The target is a STAS domain-containing protein from Wohlfahrtiimonas, possibly a single domain of it. The site is a largely helical surface with both hydrophobic and charged side chains, and the binder is a nanobody.

Target sequence: MSDCLKATGQGVYQLIGEFNKFTIPEYDRVIRTAFKNEAPSLLSLNAVSRCDSAFVALLISYKHDYPSLALDAIPEQLSKLLMLYNVANWFTH

Starting nanobody: QLQLVESGGGLVQAGGSMRLSCAASRNIRRYVVGWHRQAPGKQRELVAKIFYGYTNYADSVKGRFTISRDNTKNTVYLQMNSLKVEDTAVYYCAAGAGLADYDYWGQGTQVTVSS

Computed backbone of the complex, before any changes:
Amino acid sequence: MSDCLKATGQGVYQLIGEFNKFTIPEYDRVIRTAFKNEAPSLLSLNAVSRCDSAFVALLISYKHDYPSLALDAIPEQLSKLLMLYNVANWFTH
Amino acid sequence: QLQLVESGGGLVQAGGSMRLSCAASRNIRRYVVGWHRQAPGKQRELVAKIFYGYTNYADSVKGRFTISRDNTKNTVYLQMNSLKVEDTAVYYCAAGAGLADYDYWGQGTQVTVSS
Repeated sequence: MSDCLKATGQGVYQLIGEFNKFTIPEYDRVIRTAFKNEAPSLLSLNAVSRCDSAFVALLISYKHDYPSLALDAIPEQLSKLLMLYNVANWFTH
Repeated sequence: QLQLVESGGGLVQAGGSMRLSCAASRNIRRYVVGWHRQAPGKQRELVAKIFYGYTNYADSVKGRFTISRDNTKNTVYLQMNSLKVEDTAVYYCAAGAGLADYDYWGQGTQVTVSS
């Protein structure tokens, strides 16, 4: 069951739903299982409905483990958080 | 429950160096870990935090303090150089799932900088 994640092929994934400190532990297990099968190159975030600084930490952890990872369709709320924590430039091409 | 135990505090002369350690009871790779301090009569303030390759420092300690992590020992360090009397405080290690919220706190270790 991958309600938080949709794989579209070739390392392209869409994250789906609300990401906060309460949902992230289960979502991370699902997502990392998929990443082990096919390493991510691009995460589309247009279906992330709500997020907080725990989601930013999650993305930092993914960038650490997958250095070429980029983000697409970043919601304005998340873009503000990335700027607040000085990591917005970590996820550009 | 994650437990955090600070060590390494004590008395040091101004200009000196000291290293604090924060030992965790379990793996902390997935936690944001921060050092905080509270001087007498002041509010607790963030000193430094680390998460993977991400670090951030309070302006008052930049260039003098370095936070680091040893994942094989589940330990986070604060190397404090060029210590000032103003650095005198109880130092706390804290951990949380996000960059702003800390759910677990140690008991604190006293650092006293004498002139």

Residues are numbered sequentially along each chain, not by an antibody scheme. All structures are models, and whether a substitution strengthens, weakens or maintains binding is assessed by computation rather than experiment.

At the start, the binder's CDR2 presents three aromatic rings. Phe51 rests on target Ala57, Ile60 and Ser61, Tyr52 on target Ser61 and His64, and Tyr54 on a hydrophobic patch around target Val87. In the binder's CDR3, Leu99 lies against target Val56, Ile60 and Tyr85, while Asp103 pairs with Lys21 in a target loop.

## Mutant 1: Y54L

Y54L, in CDR2, ranks far lower than the starting design. The tyrosine lies against target Ile60, Tyr85, Val87 and Trp90 and hydrogen-bonds to the backbone of Tyr85. With leucine, the nanobody cannot be placed reliably on the target. Leucine is hydrophobic too, but probably lacks the reach and flat face to cover this patch.

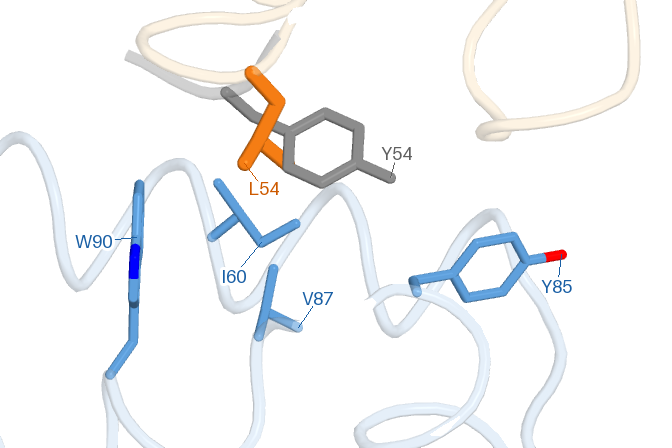
Y54L, with the old side chain in gray, the new one in orange, and target Ile60, Tyr85, Val87 and Trp90 in blue. Throughout, dashed lines are the polar contacts of just the one model drawn; the description keeps to bonds found in a majority of the models.

## Mutant 2: R29K

R29K, in CDR1, comes out about level with the starting design and is not kept. Neither arginine nor lysine holds a persistent contact with the target here, so exchanging one long, positive side chain for another plausibly changes little.

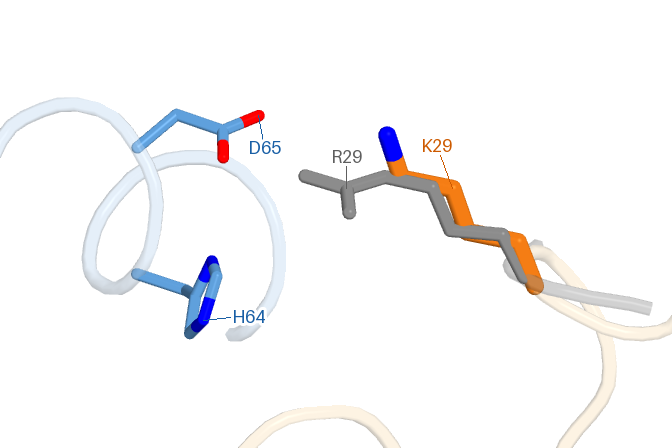
R29K, shown with target His64 and Asp65.

## Mutant 3: A97E

With A97E in CDR3, the mutant falls far behind the start in the prediction. The alanine only grazes target Lys21, Ala54 and Ala57, and glutamate leaves no dependable model of the complex. Although an acid might pair with the lysine, the cost of crowding a charge beside two alanines may be greater.

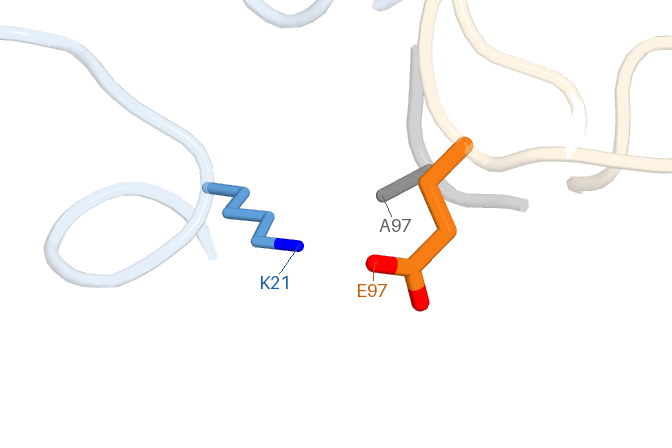
A97E beside target Lys21.

## Mutant 4: L99A

The CDR3 substitution L99A ranks lower than the start. Leucine covers target Val56, Ile60 and Tyr85 while its backbone hydrogen-bonds to target Ser53. The alanine mutant's placement is uncertain. It retains the same backbone groups, so the likely loss is the hydrophobic surface of the longer side chain.

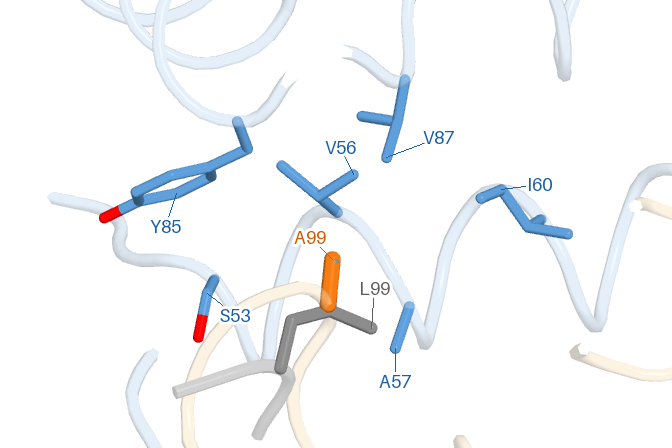
L99A among target Ser53, Val56, Ala57, Ile60, Tyr85 and Val87.

## Mutant 5: R30V

R30V, in CDR1, comes out far behind the start in the prediction. Binder Arg30 sits near the like charge of target Arg32, yet replacing it with valine yields no trustworthy bound arrangement. The starting contacts do not explain this result.

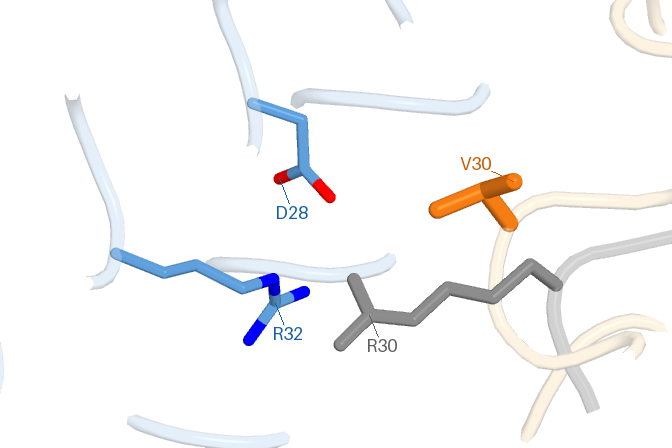
R30V with target Asp28 and Arg32.

## Mutant 6: A100D

A100D, in CDR3, ranks higher than the start and becomes the best design so far. Where alanine only brushes target Ser53 and Tyr85, aspartate rests against Tyr85 and hydrogen-bonds to it. Binder Leu99 also gains contact with target Ala57. A carboxylate is a good partner for a tyrosine hydroxyl, and this pairing may help seat the loop.

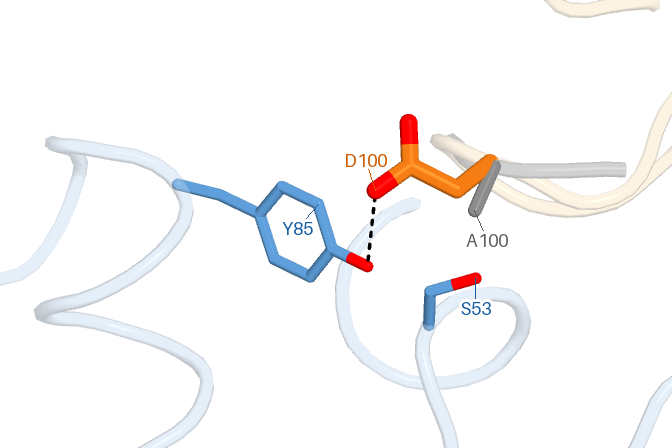
A100D next to target Ser53 and Tyr85.

## Mutant 7: L99F

Adding L99F to the A100D design puts it behind in the prediction. Phenylalanine keeps leucine's contacts with target Val56, Ala57, Ile60 and Tyr85, and the backbone bond to target Ser53. However, packing is lost between binder Tyr54 and target Ile60, and between binder Asp100 and target Tyr85. The larger ring seems to displace its neighbors, a cost that a new salt bridge from binder Arg29 to target Asp65 does not offset.

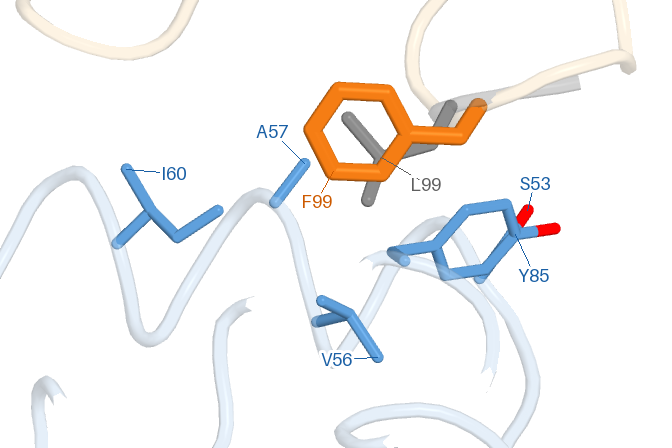
L99F against target Ser53, Val56, Ala57, Ile60 and Tyr85.

## Mutant 8: Y54I

Y54I ranks far below the A100D design. In that design the tyrosine contacts target Ile60, Val87 and Trp90 and bonds to the backbone of target Tyr85, whereas isoleucine gives no reliable complex. A short, branched side chain without a hydroxyl can probably fill neither role well.

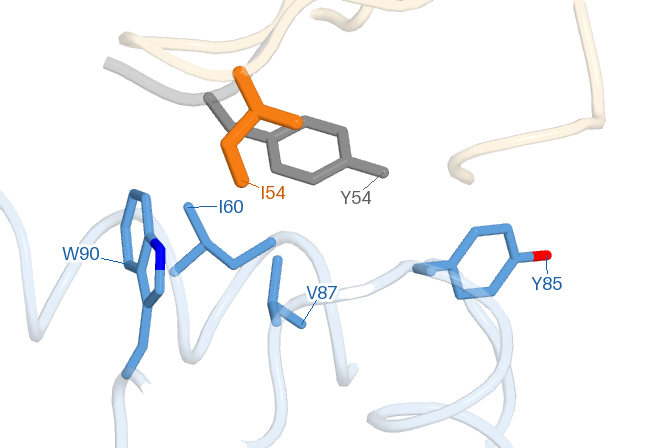
Y54I with target Ile60, Tyr85, Val87 and Trp90.

## Mutant 9: Y54L

Y54L, now made on the A100D design, comes out far behind it in the prediction. Leucine still touches target Ile60, Val87 and Trp90, but the bond to the target backbone disappears and binder Phe51 leaves target Ser61. New contacts from binder Arg29 to target Asp65 and from binder Leu99 to target Ser53 do not compensate. Touching the same residues apparently does not mean fitting them equally well.

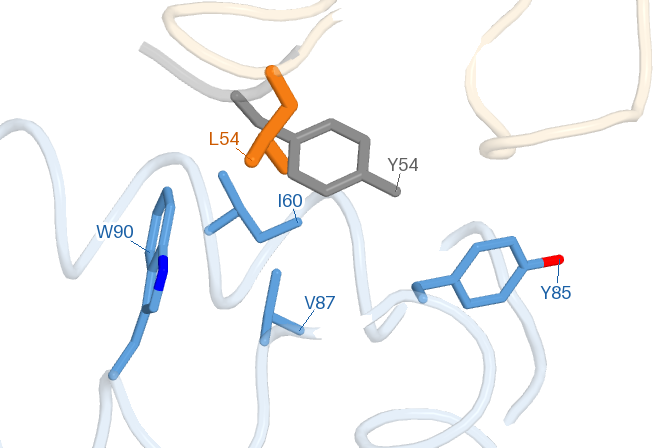
Y54L facing target Ile60, Tyr85, Val87 and Trp90.

## Mutant 10: Y54F

The Y54F mutant ranks lower than the A100D design. Phenylalanine covers target Ile60, Tyr85, Val87 and Trp90, and binder Arg29 and Leu99 gain the same contacts as in the previous mutant, but the hydrogen bond to the Tyr85 backbone is gone. The drop is smaller than with leucine or isoleucine, suggesting that the ring does much of the work and the hydroxyl adds to it.

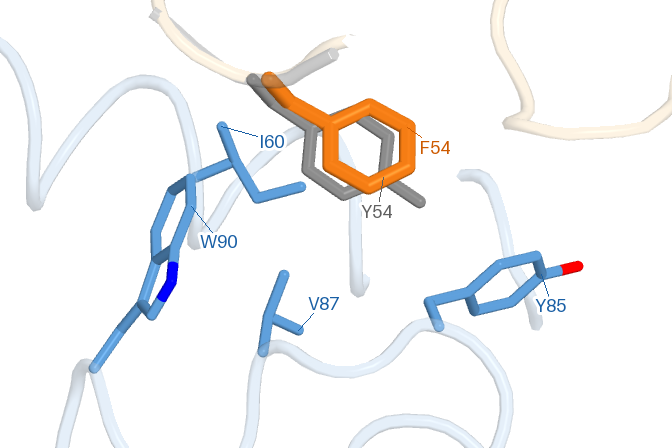
Y54F amid target Ile60, Tyr85, Val87 and Trp90.

## Mutant 11: V32L

V32L, in CDR1, lands far behind the best design so far in the prediction. Binder Val32 makes only glancing contact with target Ala57, and with leucine the docking becomes uncertain. So faint a contact explains little, though the larger side chain might disturb the binder's own loops.

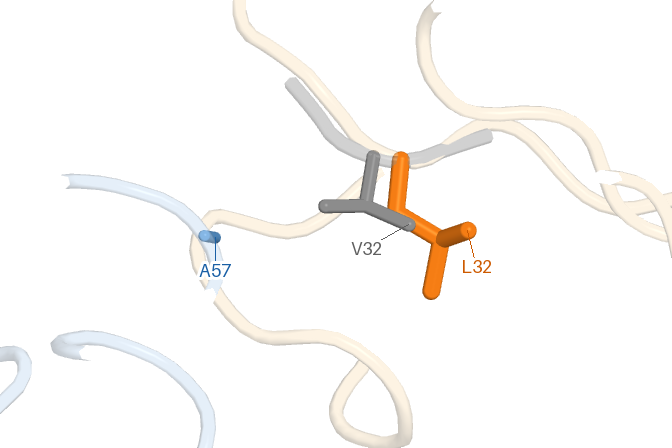
V32L near target Ala57.

## Mutant 12: L99G

L99G ranks far lower than the best design so far. It removes the side chain that covers target Val56, Ala57, Ile60 and Tyr85, and no convincing complex remains. Glycine also makes a loop more flexible, which could unsettle the backbone bond to target Ser53.

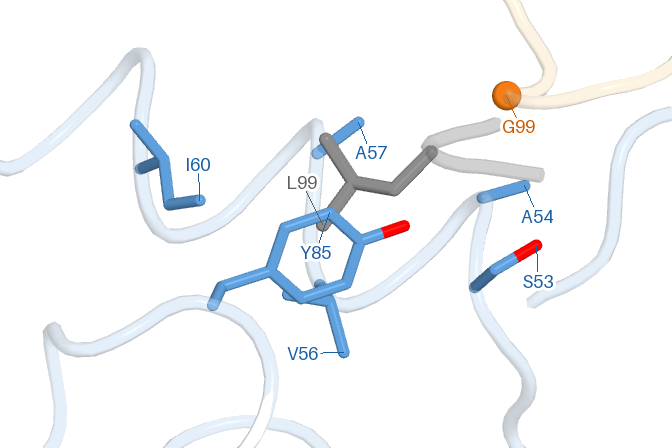
L99G with target Ser53, Ala54, Val56, Ala57, Ile60 and Tyr85.

## Mutant 13: A97L

A97L comes out ahead of the best design so far in the prediction and is carried forward with A100D. Alanine merely skims target Lys21, Ala54 and Ala57, while leucine settles against target Lys21 and Pro25. Binder Asp103 also gains packing against Lys21. Given the result with glutamate, this position appears to favor nonpolar bulk, which suits a proline ring and the hydrocarbon stem of a lysine.

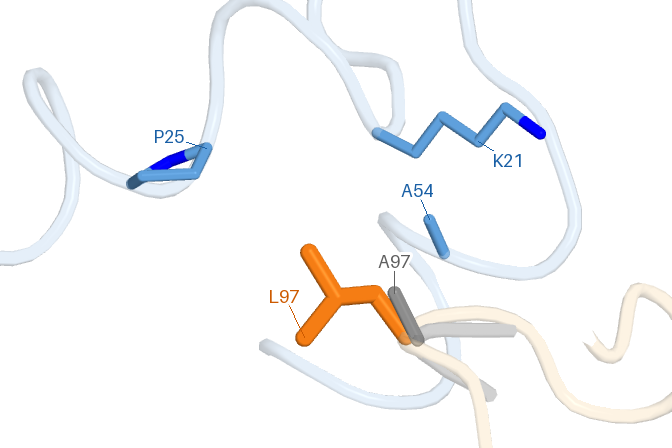
A97L alongside target Lys21, Pro25 and Ala54.

## Mutant 14: G53D

With G53D in CDR2, the mutant ranks higher than A97L+A100D and becomes the best design so far. Glycine scarcely reaches target His64 and Trp90, but aspartate lies against both and hydrogen-bonds to the histidine. Binder Tyr54 loses its bond to the backbone of target Tyr85, so the new contacts seem to outweigh that loss.

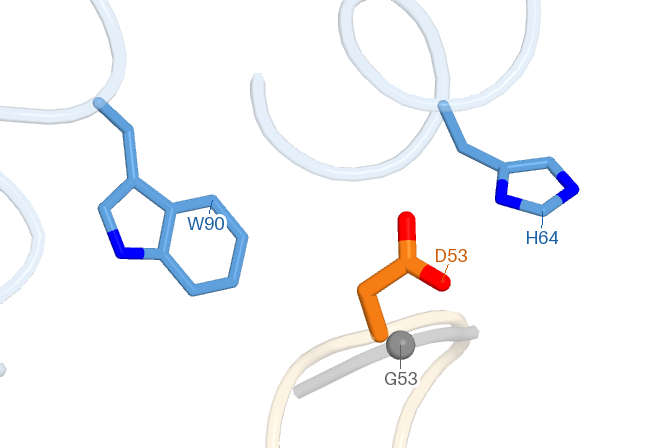
G53D beside target His64 and Trp90.

## Mutant 15: Y54L

Made on G53D+A97L+A100D, Y54L ranks far lower. Tyrosine spans target Ile60, Tyr85, Val87 and Trp90, whereas leucine reaches only Ile60 and Trp90. Binder Phe51 also loses its packing with target Ser61, as does binder Asp53 with target Trp90. Since the tyrosine has no bond to the target backbone in this parent, the result points to the ring's size and shape.

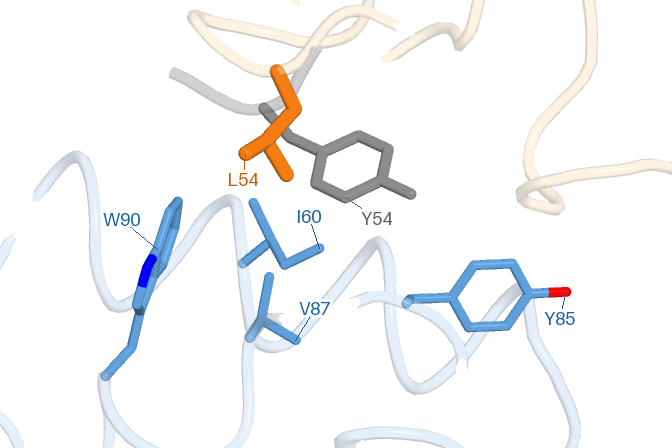
Y54L shown against target Ile60, Tyr85, Val87 and Trp90.

## Mutant 16: R29H

R29H leaves the ranking essentially unchanged and is not carried forward. In the best design so far, binder Arg29 forms a salt bridge with target Asp65, while histidine makes no lasting contact. The bridge evidently adds little, perhaps because water competes for both charges.

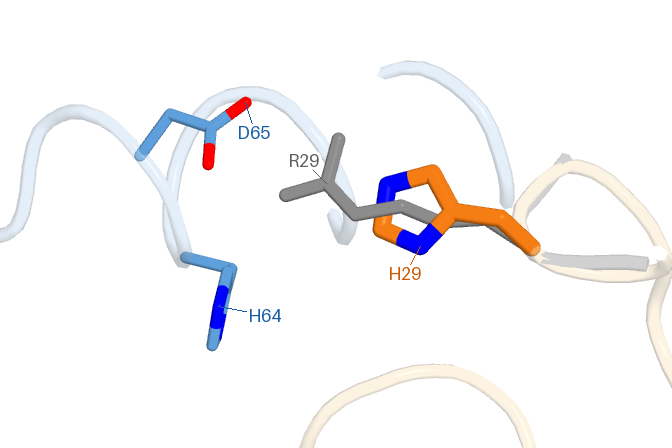
R29H with target His64 and Asp65.

## Mutant 17: G98P

G98P, in CDR3, comes out far behind the best design so far in the prediction. Glycine lightly touches target Ser53 and Ala54, and the proline mutant has no well-defined position on the target. Proline restricts the backbone and adds bulk, either of which could distort the loop between binder Leu97 and Leu99.

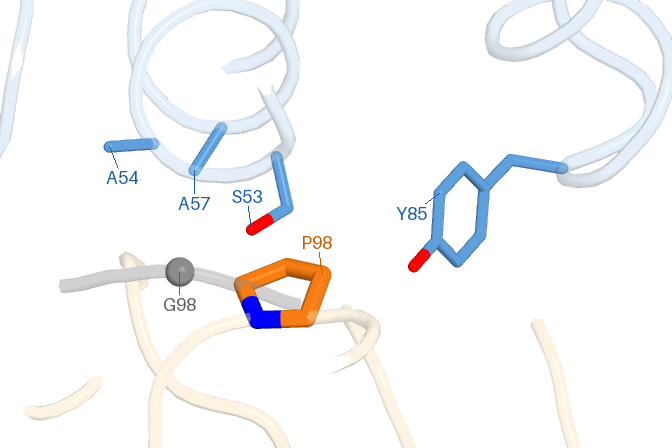
G98P near target Ser53, Ala54, Ala57 and Tyr85.

## Mutant 18: D103S

D103S, in CDR3, ranks lower than the best design so far. Aspartate forms a salt bridge with target Lys21, which the shorter, neutral serine hardly reaches. The lost charge pair is the likely cause.

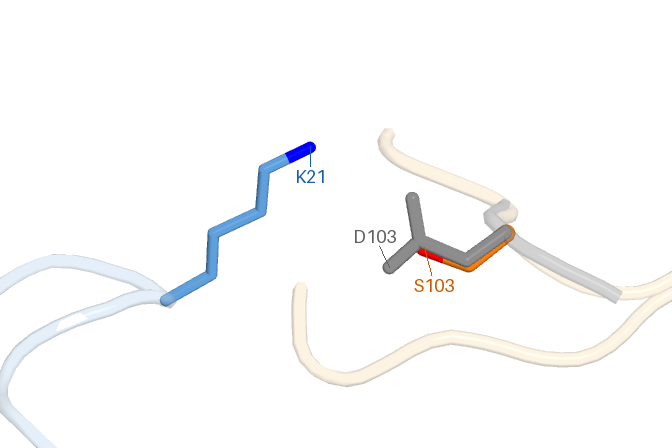
D103S beside target Lys21.

## Mutant 19: D103T

The prediction puts D103T behind the best design so far. Threonine replaces the salt bridge to target Lys21 with a marginal contact. Binder Tyr54 regains its bond to the backbone of target Tyr85, but this does not make up the difference. Together with serine, threonine suggests that polarity alone cannot stand in for the negative charge.

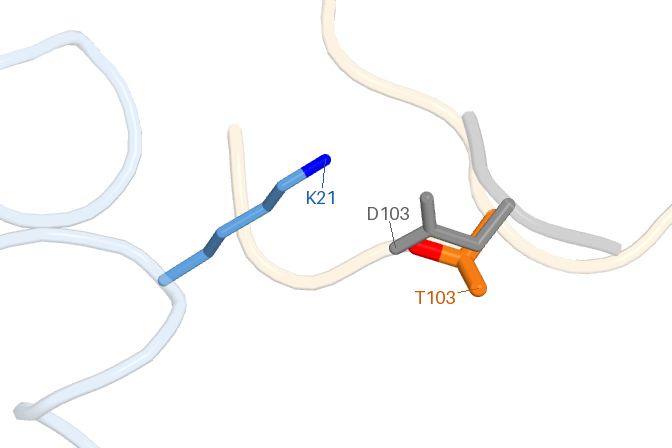
D103T with target Lys21.

## What the target wants from a binder

The best design overall is G53D+A97L+A100D, which ranks far higher than the start and has a confidently predicted interface.

Final nanobody: QLQLVESGGGLVQAGGSMRLSCAASRNIRRYVVGWHRQAPGKQRELVAKIFYDYTNYADSVKGRFTISRDNTKNTVYLQMNSLKVEDTAVYYCAAGLGLDDYDYWGQGTQVTVSS

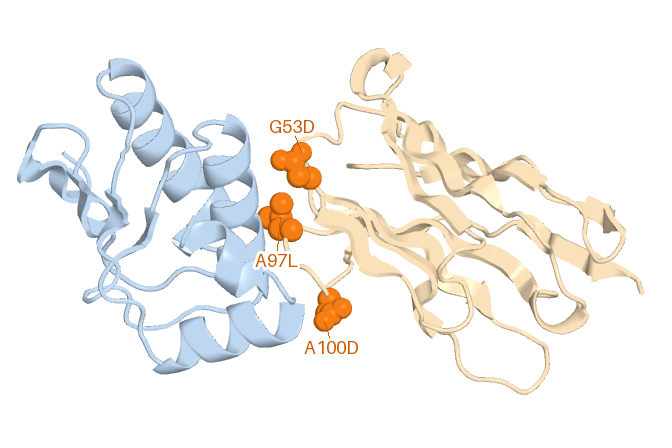
The whole final complex, with the target in pale blue, the binder in pale orange and the side chains that differ from the start as orange spheres.

The predictions favor a closely fitted hydrophobic center. Binder position 54 does best with tyrosine across target Ile60, Tyr85, Val87 and Trp90, and position 99 with leucine over target Val56, Ala57, Ile60 and Tyr85. Binder Phe51 and Tyr52 extend this surface, though neither is varied, and Leu97 adds nonpolar contact with target Lys21 and Pro25.

Around that center, they favor aspartates with specific partners: binder Asp53 with target His64, Asp100 with target Tyr85, and Asp103 with target Lys21, which also pairs with binder Asp101 in the final model. In that model binder Arg30 forms a salt bridge with target Asp28, a possible reason that arginine outranks valine there. Binder position 29 is more tolerant, accepting lysine or histidine.

On the binder, the predictions disfavor leucine or isoleucine at 54, smaller or bulkier replacements for Leu99, glutamate at 97 and loss of the charge at 103. They also favor keeping Val32 and Gly98, where leucine and proline, respectively, rank far lower even though the original residues hardly contact the target.